Mutating a minibinder against an arginine repressor

The starting design is a 64-residue minibinder that lays two helices against the arginine repressor of an Armatimonadota bacterium.

Target sequence, possibly one domain of the protein: MSETKESRMALIRRLLINLEVPSQEALVRELTQAGFAVTQSSISRDLADIGVEKVRGRYVLRAATEAQVLGIHSARPAGPNLLVLRTSVGAAQVVAYKLDQLGLNEIVGTVAGDDTIFVATTGTEDQFLIMKALGLAEATRKGR

Starting design: SIEEEFAEKIIRALEFIKGDIEDLKELLKSGDIDIEKIENLINSIEELIEVMEKLLEKYKKEKQ

The predicted pose of the binder on its target:
């Protein structure tokens, strides 16, 4: 039985779906019973990696964003005409293909490298709509 | 066409606004009042309105 990070993360997701998890200590207990060698600090990092919310004193999975489905890790504007997306190493071409299948008119074109996608846009308004569609745009009071 | 692309962008912006409004309703019904989440959702709606205004300005210039 593999004790890899992937196996541990899958179990954490199942526990969050099936149980009301009130604490990280409860997760440590469940994972230890499943045969994983874990600490509270390693679980804390795992929860940060997964993307959980605390709702009414319980940890719950955040709904998967389109970025997570496609394998897009981040998006950063580089001026109004370029939006830079990051992917896993070796994944950029497949991710760019999947991104193009969304049919977003905001995208003028894409160029994929190894772990980076350049997205051509005509303005910041289109960049915001792309990031919103991916689930990566969070507005703040300061404006970005 | 230019008209179709403009309409699709406006529809998407409106759908995002509706989603943000539903998220606000969910927060209010849950009783879990998080001021930061509320402010972020309001700011998002305001930015989407600005996006639609900019899209409209671009569309009007292209039709001249």
């Amino acid at each position: 039985m593999s004790e890899t990070k992937e196996s541990r993360m899958a179990l954490i997701r199942r526990l969050l779906i099936n149980l009301e998890v009130p604490s990280q200590e409860a997760l440590v207990r469940e994972l230890t019973q499943a045969g994983f060698a874990v600490t509270q600090s390693s679980i804390s990092r795992d929860l940060a990696d997964i993307g959980v919310e605390k709702v009414r004193g319980r940890y719950v999975l955040r709904a998967a964003t389109e970025a997570q489905v496609l394998g897009i890790h981040s998006a950063r504007p580089a001026g109004p005409n370029l939006l830079v997306l990051r992917t896993s190493v070796g994944a950029a071409q497949v991710v760019a293909y999947k991104l193009d299948q969304l049919g977003l008119n905001e995208i003028v074109g894409t160029v994929a490298g190894d772990d980076t996608i350049f997205v051509a846009t005509t303005g910041t308004e289109d960049q915001f709509l792309i990031m919103k569609a991916l689930g990566l745009a969070e507005a703040t009071r300061k404006g970005r | 066409s230019i008209e179709e692309e403009f309409a699709e962008k406006i529809i998407r912006a409106l759908e995002f606004i509706k989603g943000d409004i539903e998220d606000l309703k969910e927060l209010l019904k849950s009783g879990d009042i998080d001021i930061e989440k509320i402010e972020n959702l309001i700011n998002s709606i305001e930015e989407l309105i600005e996006v639609m205004e900019k899209l409209l300005e671009k569309y009007k210039k292209e039709k001249q």

Every structure and binding outcome here comes from computation rather than experiment. All mutations are in the binder, and residues numbered above 100 belong to the target.

On the first helix, E5, E8, K9 and R12 meet the target loop from L104 to E106, F16 rests against L129, K132 and A133, and D20 pairs with K132. The second helix, from S44 to K58, follows the target helix bearing E125, F128 and K132. Each variant is made from, and compared with, the working design, the best so far.

1. Does the R12K, S30A, E47L variant lose affinity for the target? Prediction: Yes, affinity is lost. K12 keeps the salt bridge to target E106 but gives up arginine's contact with L104. L47 still touches F128 and adds R141, while A30 has no steady partner. Elsewhere, the E5–N105 contact and K58–D126 bridge disappear, and these losses may outweigh the gains.

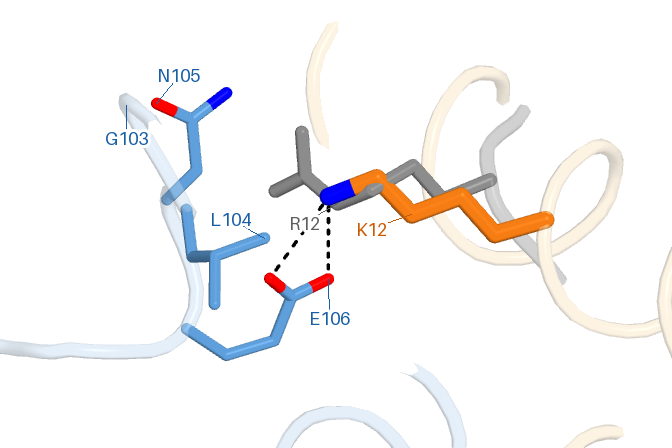
R12K beside target G103 to E106, with the old side chain gray, the new one orange and target residues blue. Only one of the repeated predictions is pictured each time, with dashes for its possible hydrogen bonds; the text goes by what most predictions agree on, which may be fewer bonds.

2. With V51E, K54R and K58R, does the binder become less sticky toward the target? Prediction: Yes, far less sticky. All three original residues touch target E125, and V51 also meets F128 and L129. The variant has no reliable placement, plausibly because E51 brings a negative charge next to an acid and two hydrophobic side chains.

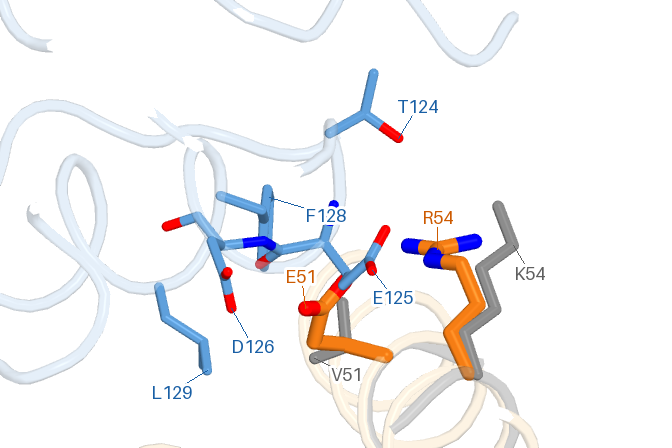
V51E and K54R laid onto the earlier pose, near target E125, F128 and L129.

3. Is the E5I, E39L, E47R variant better, worse or the same as the working design? Prediction: About the same. I5 and R47 touch target N105 and F128 respectively, as the glutamates do, and position 39 stays off the interface. K58 loses its bridge to D126 without evident net cost. The mutations are not kept.

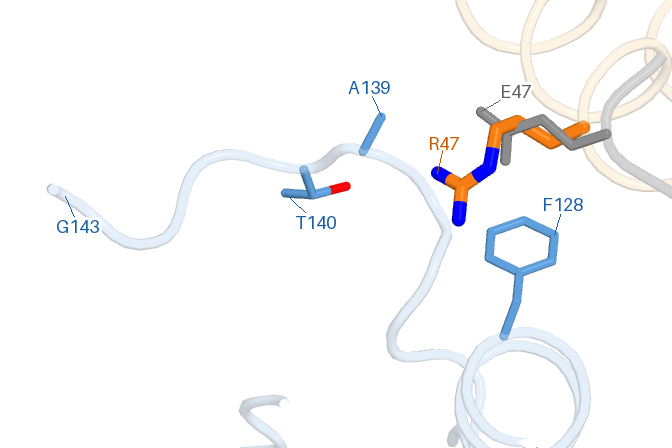
E47R near target F128, A139 and T140.

4. Does the K9H, N40M, L48I variant lose affinity? Prediction: Yes, a great deal, leaving no dependable pose. K9 ordinarily lies against target N105 and E106 and bridges to D126, which a shorter, mostly neutral histidine may fail to do. N40 only grazes the target, but reshaping L48 against F128 could also contribute.

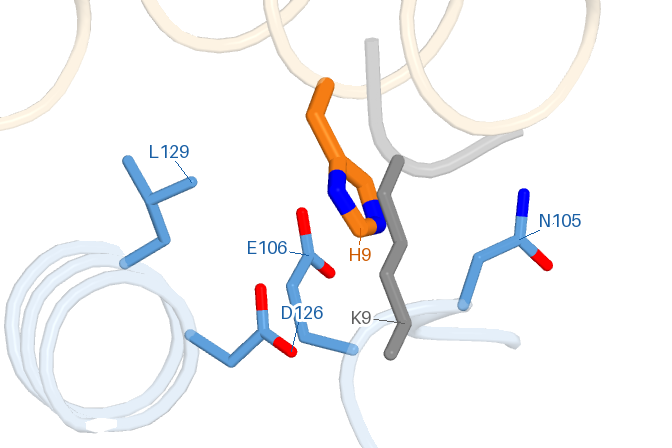
K9H among target N105, E106, D126 and L129.

5. With K9A and N40Y, does the binder become less sticky? Prediction: Yes, much less sticky, and its position is uncertain. Alanine cannot replace K9's bridge to target D126, while tyrosine adds bulk near A139 and T140. Both K9 replacements suggest that the lysine matters, although neither is tested alone.

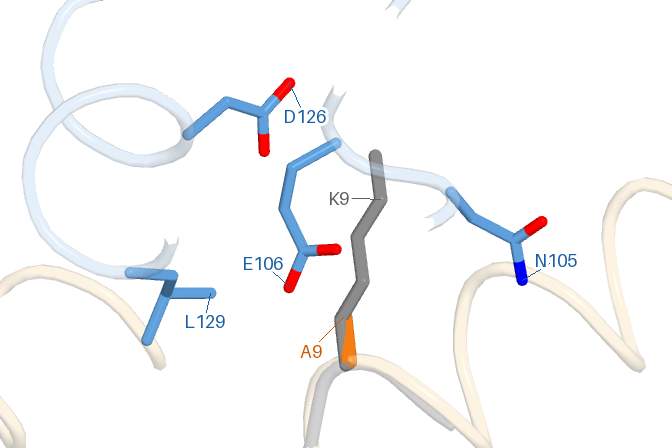
K9A laid onto the earlier pose, near target N105, E106 and D126.

6. Does the R12Q, V51W variant bind better, worse or the same? Prediction: Far worse, with no convincing fit. Glutamine removes the charge that pairs R12 with target E106. Tryptophan may also be too large for valine's place among E125, F128 and L129.

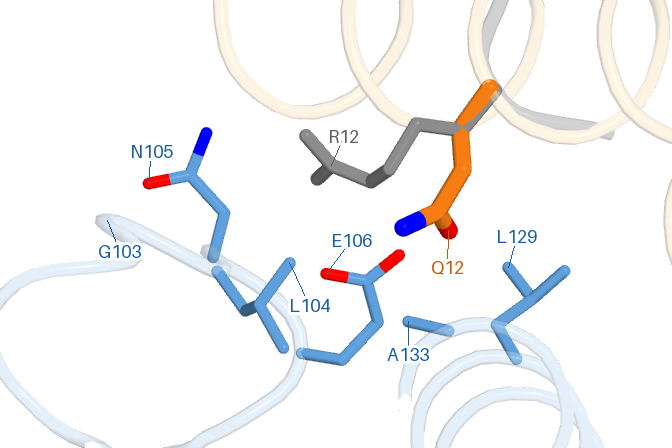
R12Q on the earlier pose, beside target L104 and E106.

7. Does the R12Y, D20W variant lose affinity? Prediction: Yes, heavily. Two salt bridges lose their binder partners, R12 to target E106 and D20 to target K132. Neutral aromatic rings cannot replace those charge pairs, which may explain why no settled pose emerges.

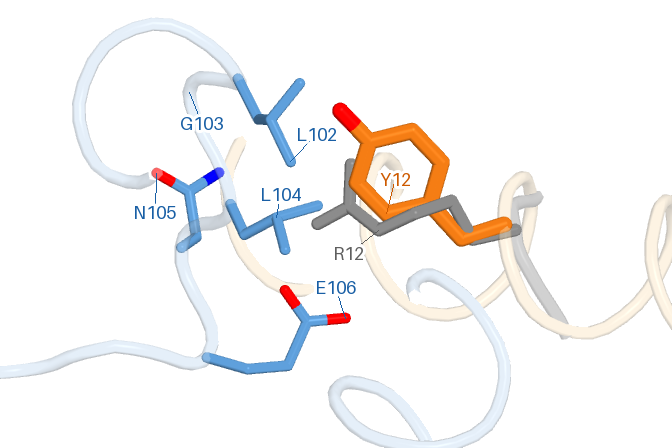
R12Y overlaid on the earlier pose, with target L102 to E106.

8. With G31Q and S44L, does the binder become less sticky? Prediction: No, it becomes stickier. Position 44 trades serine's hydrogen bond to target K132 for leucine's packing against A137, E138 and A139. Covering this alanine-rich loop is the likelier explanation, since Q31 makes no steady contact, but the mutations are not separated. Both enter the working design.

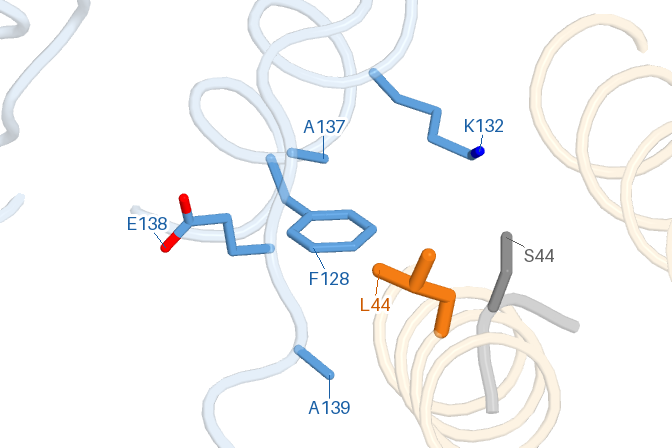
S44L beside target K132, A137, E138 and A139.

9. Is the F16A, E47N variant better, worse or the same as the new working design? Prediction: Worse. F16 spans target L129, K132 and A133, whereas alanine reaches only K132. E47 in the working design touches F128 and A139 and hydrogen-bonds to the T140 backbone; asparagine keeps all but A139. Reduced packing at either site could be responsible.

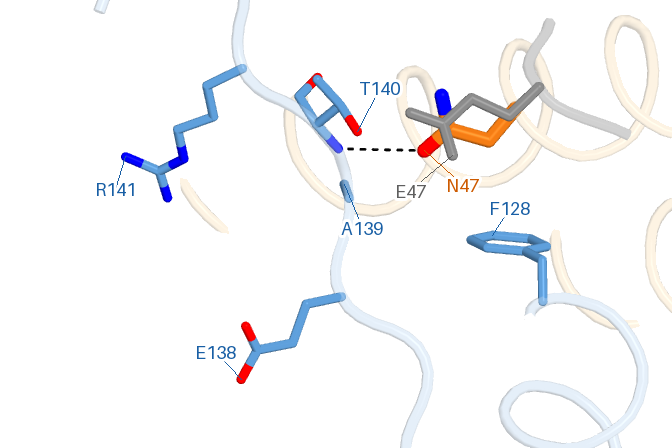
E47N near target F128, A139 and T140.

10. Does the E8Q, R12W, E46Y variant lose affinity? Prediction: Yes, sharply, and it cannot be placed reliably. Glutamine could in principle preserve E8's hydrogen bond to target N105, and E46 has no steady contact to lose. Suspicion therefore falls on tryptophan, which cannot reproduce R12's bridge to E106.

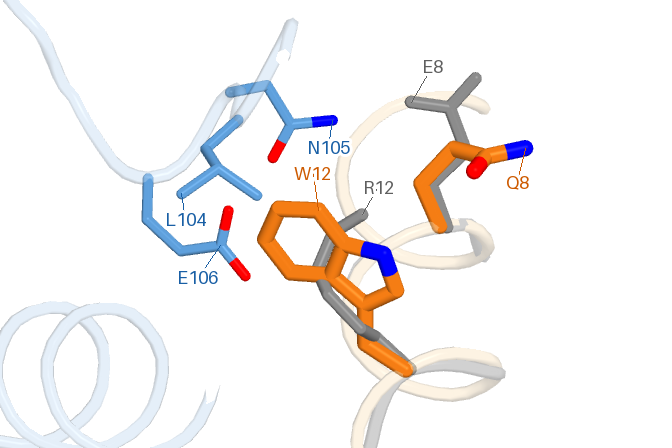
R12W and E8Q on the earlier pose, facing target L104, N105 and E106.

11. With E39D and L55Y, does the binder become less sticky? Prediction: Yes, far less sticky. E39 lies outside the interface, while L55 rests against target E125. The larger tyrosine may crowd that spot, though without a trustworthy pose this remains an inference.

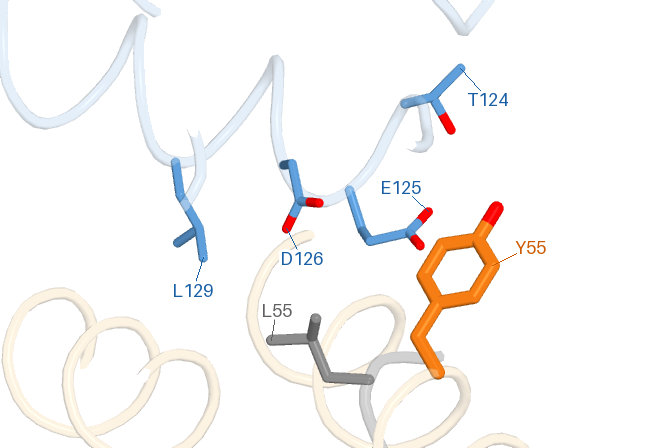
L55Y laid onto the earlier pose, near target T124, E125, D126 and L129.

12. Does the E47Q, L48I variant bind better, worse or the same? Prediction: Far worse. Both positions still touch target F128, but Q47 loses A139 and the T140 backbone hydrogen bond, and I48 loses K132. E5 and K9 also let go of N105, and L44 of A137. Two conservative mutations thus appear to loosen both helices' hold.

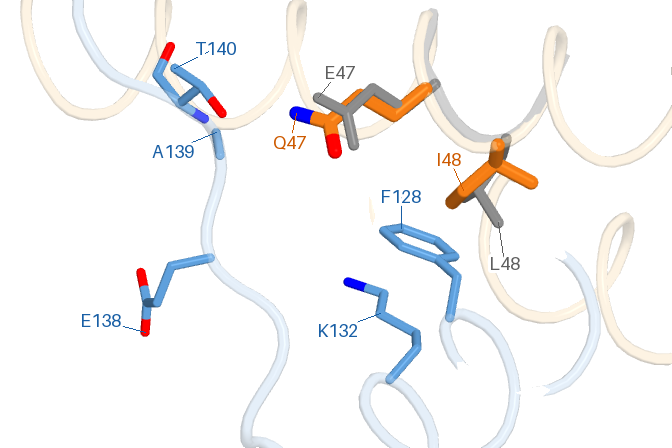
E47Q and L48I near target F128, K132, A139 and T140, with the old binder laid onto the new pose.

13. Does the L44S, V51F variant lose affinity? Prediction: Yes, a great deal. Serine regains its hydrogen bond to target K132 but surrenders the packing along A137 to A139. F51 keeps valine's neighbours, yet the binder shifts, and E5, E8 and K9 lose their contacts with N105. The bulky ring may be levering it out of position.

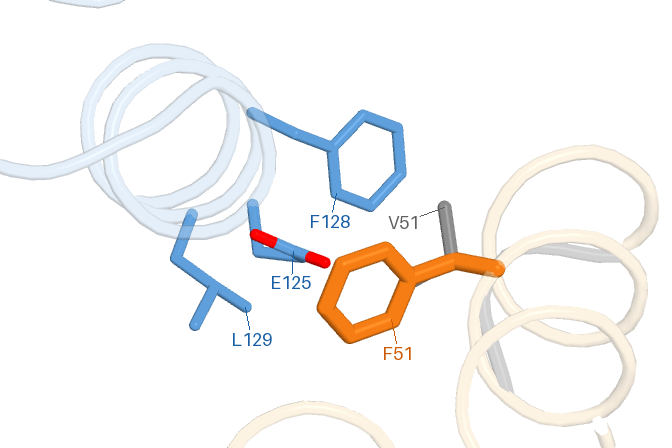
V51F against target E125, F128 and L129, with the old binder laid onto the new pose.

14. With F16W and V51L, does the binder become less sticky? Prediction: Yes, much less sticky, with no clear docking position. F16 and V51 both touch target L129, from different binder helices. Each replacement is hydrophobic but larger, suggesting that at least one site has little spare room.

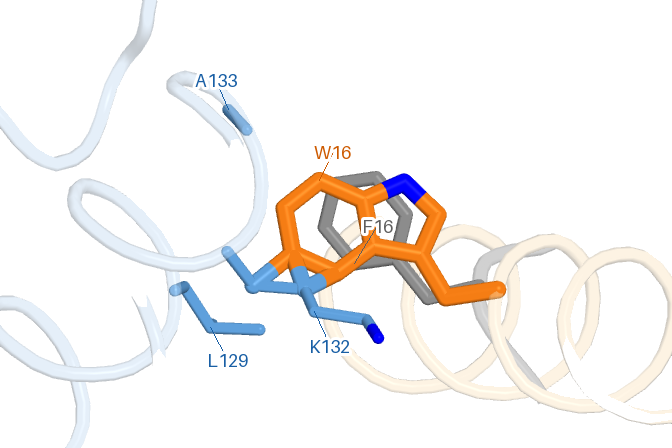
F16W beside target L129, K132 and A133.

15. Is the E8D, F16Y, E47Y variant better, worse or the same as the working design? Prediction: Worse. D8 retains the hydrogen bond to target N105, and Y16 retains phenylalanine's partners. Y47 keeps F128 but loses A139 and the T140 backbone bond, while L44 loses A137. A poorer hold on that loop is a plausible cause.

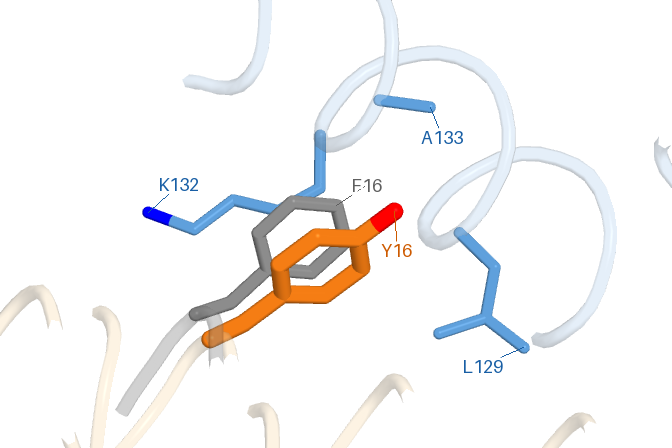
F16Y beside target L129, K132 and A133.

16. Does the N43D, V51L, K54Q variant lose affinity? Prediction: Yes, severely, and its pose is unresolved. N43 normally touches target A139, and V51 and K54 both touch E125. The mutations add an acid near E138, enlarge the valine and remove a positive charge beside E125, any of which might hurt.

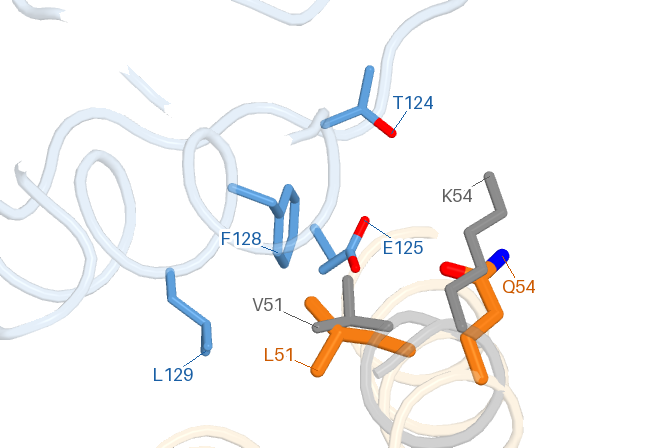
V51L and K54Q near target E125, F128 and L129.

17. With E46Q, L48K and K58H, does the binder become less sticky? Prediction: Yes, far less sticky, with no credible placement. E46 has no steady partner, but lysine puts a charge where L48 meets target F128 and the positive K132. Histidine probably also forfeits K58's bridges to E125 and D126 and its hydrogen bond to T122.

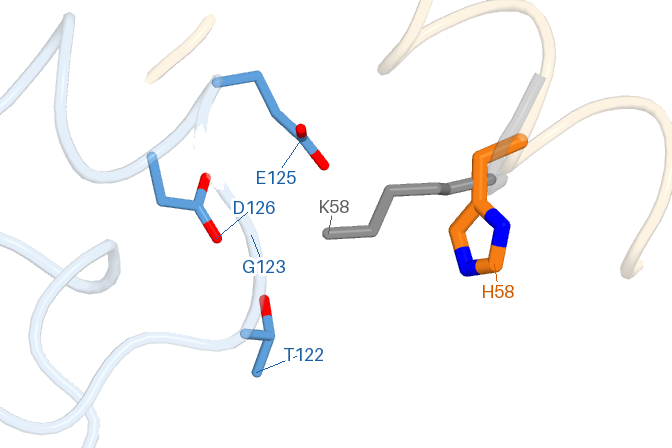
K58H on the earlier pose, near target T122, E125 and D126.

18. Does the R12Q, E46K variant bind better, worse or the same? Prediction: Far worse, again without a reliable pose. R12 lies against target L104 and pairs with E106, whereas E46 holds nothing on the target. Losing arginine is the simpler explanation, although the charge reversal at 46 could act indirectly.

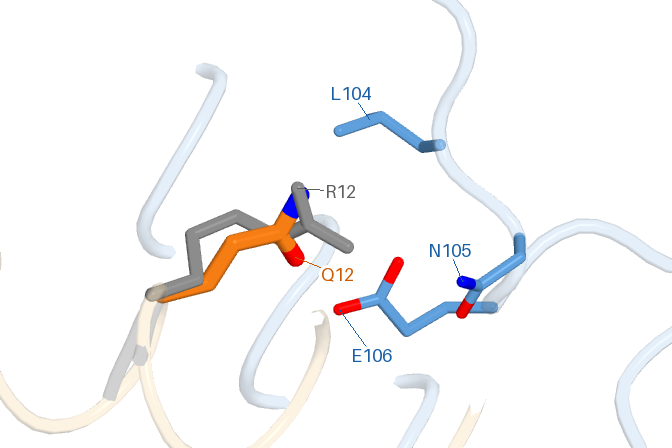
R12Q overlaid on the earlier pose, with target L104, N105 and E106.

19. Does the L44I, E47D, K54R variant lose affinity? Prediction: No, it gains affinity. I44 keeps target E138 and A139 but releases A137. D47 loses A139, retains F128 and the T140 backbone bond, and adds another hydrogen bond to T140. R54 forms a salt bridge with E125, which lysine only touches. These polar gains may outweigh the losses, including K58's bond to T122, though no single mutation can be credited. All three are kept.

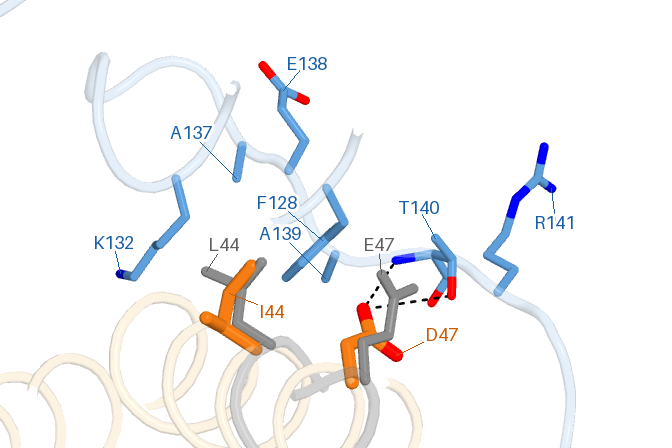
E47D and L44I near target F128, K132 and A137 to R141.

This last variant is the best design overall and is predicted to bind better than the start. It carries G31Q, S44I, E47D and K54R.

Final design: SIEEEFAEKIIRALEFIKGDIEDLKELLKSQDIDIEKIENLINIIEDLIEVMERLLEKYKKEKQ

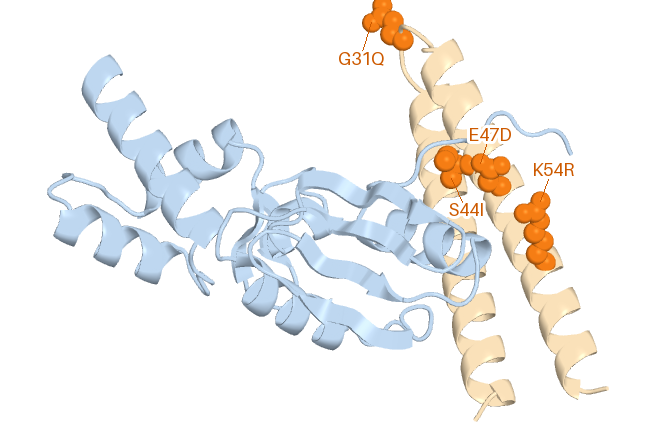
The final complex, with the target pale blue, the binder pale orange and side chains that differ from the start as orange spheres.

The predictions favor a closely fitted hydrophobic centre, with binder F16, L48 and V51 covering the target helix around F128, L129 and K132, and L55 alongside at E125. Around it they favor complementary charges: binder K9 with target D126, R12 with E106, D20 with K132, E50 with K142, and R54 and K58 with E125. At the target loop from A137 to T140, the better designs place leucine or isoleucine at 44 and an acid at 47 that hydrogen-bonds to T140.

The computed results argue against enlarging or charging V51, replacing K9, R12, F16 or L48 even with similar residues, and putting a bulky ring at 55. Because every variant combines mutations, these preferences are inferences, best supported at R12 and V51, where several different replacements all accompany weaker predicted binding.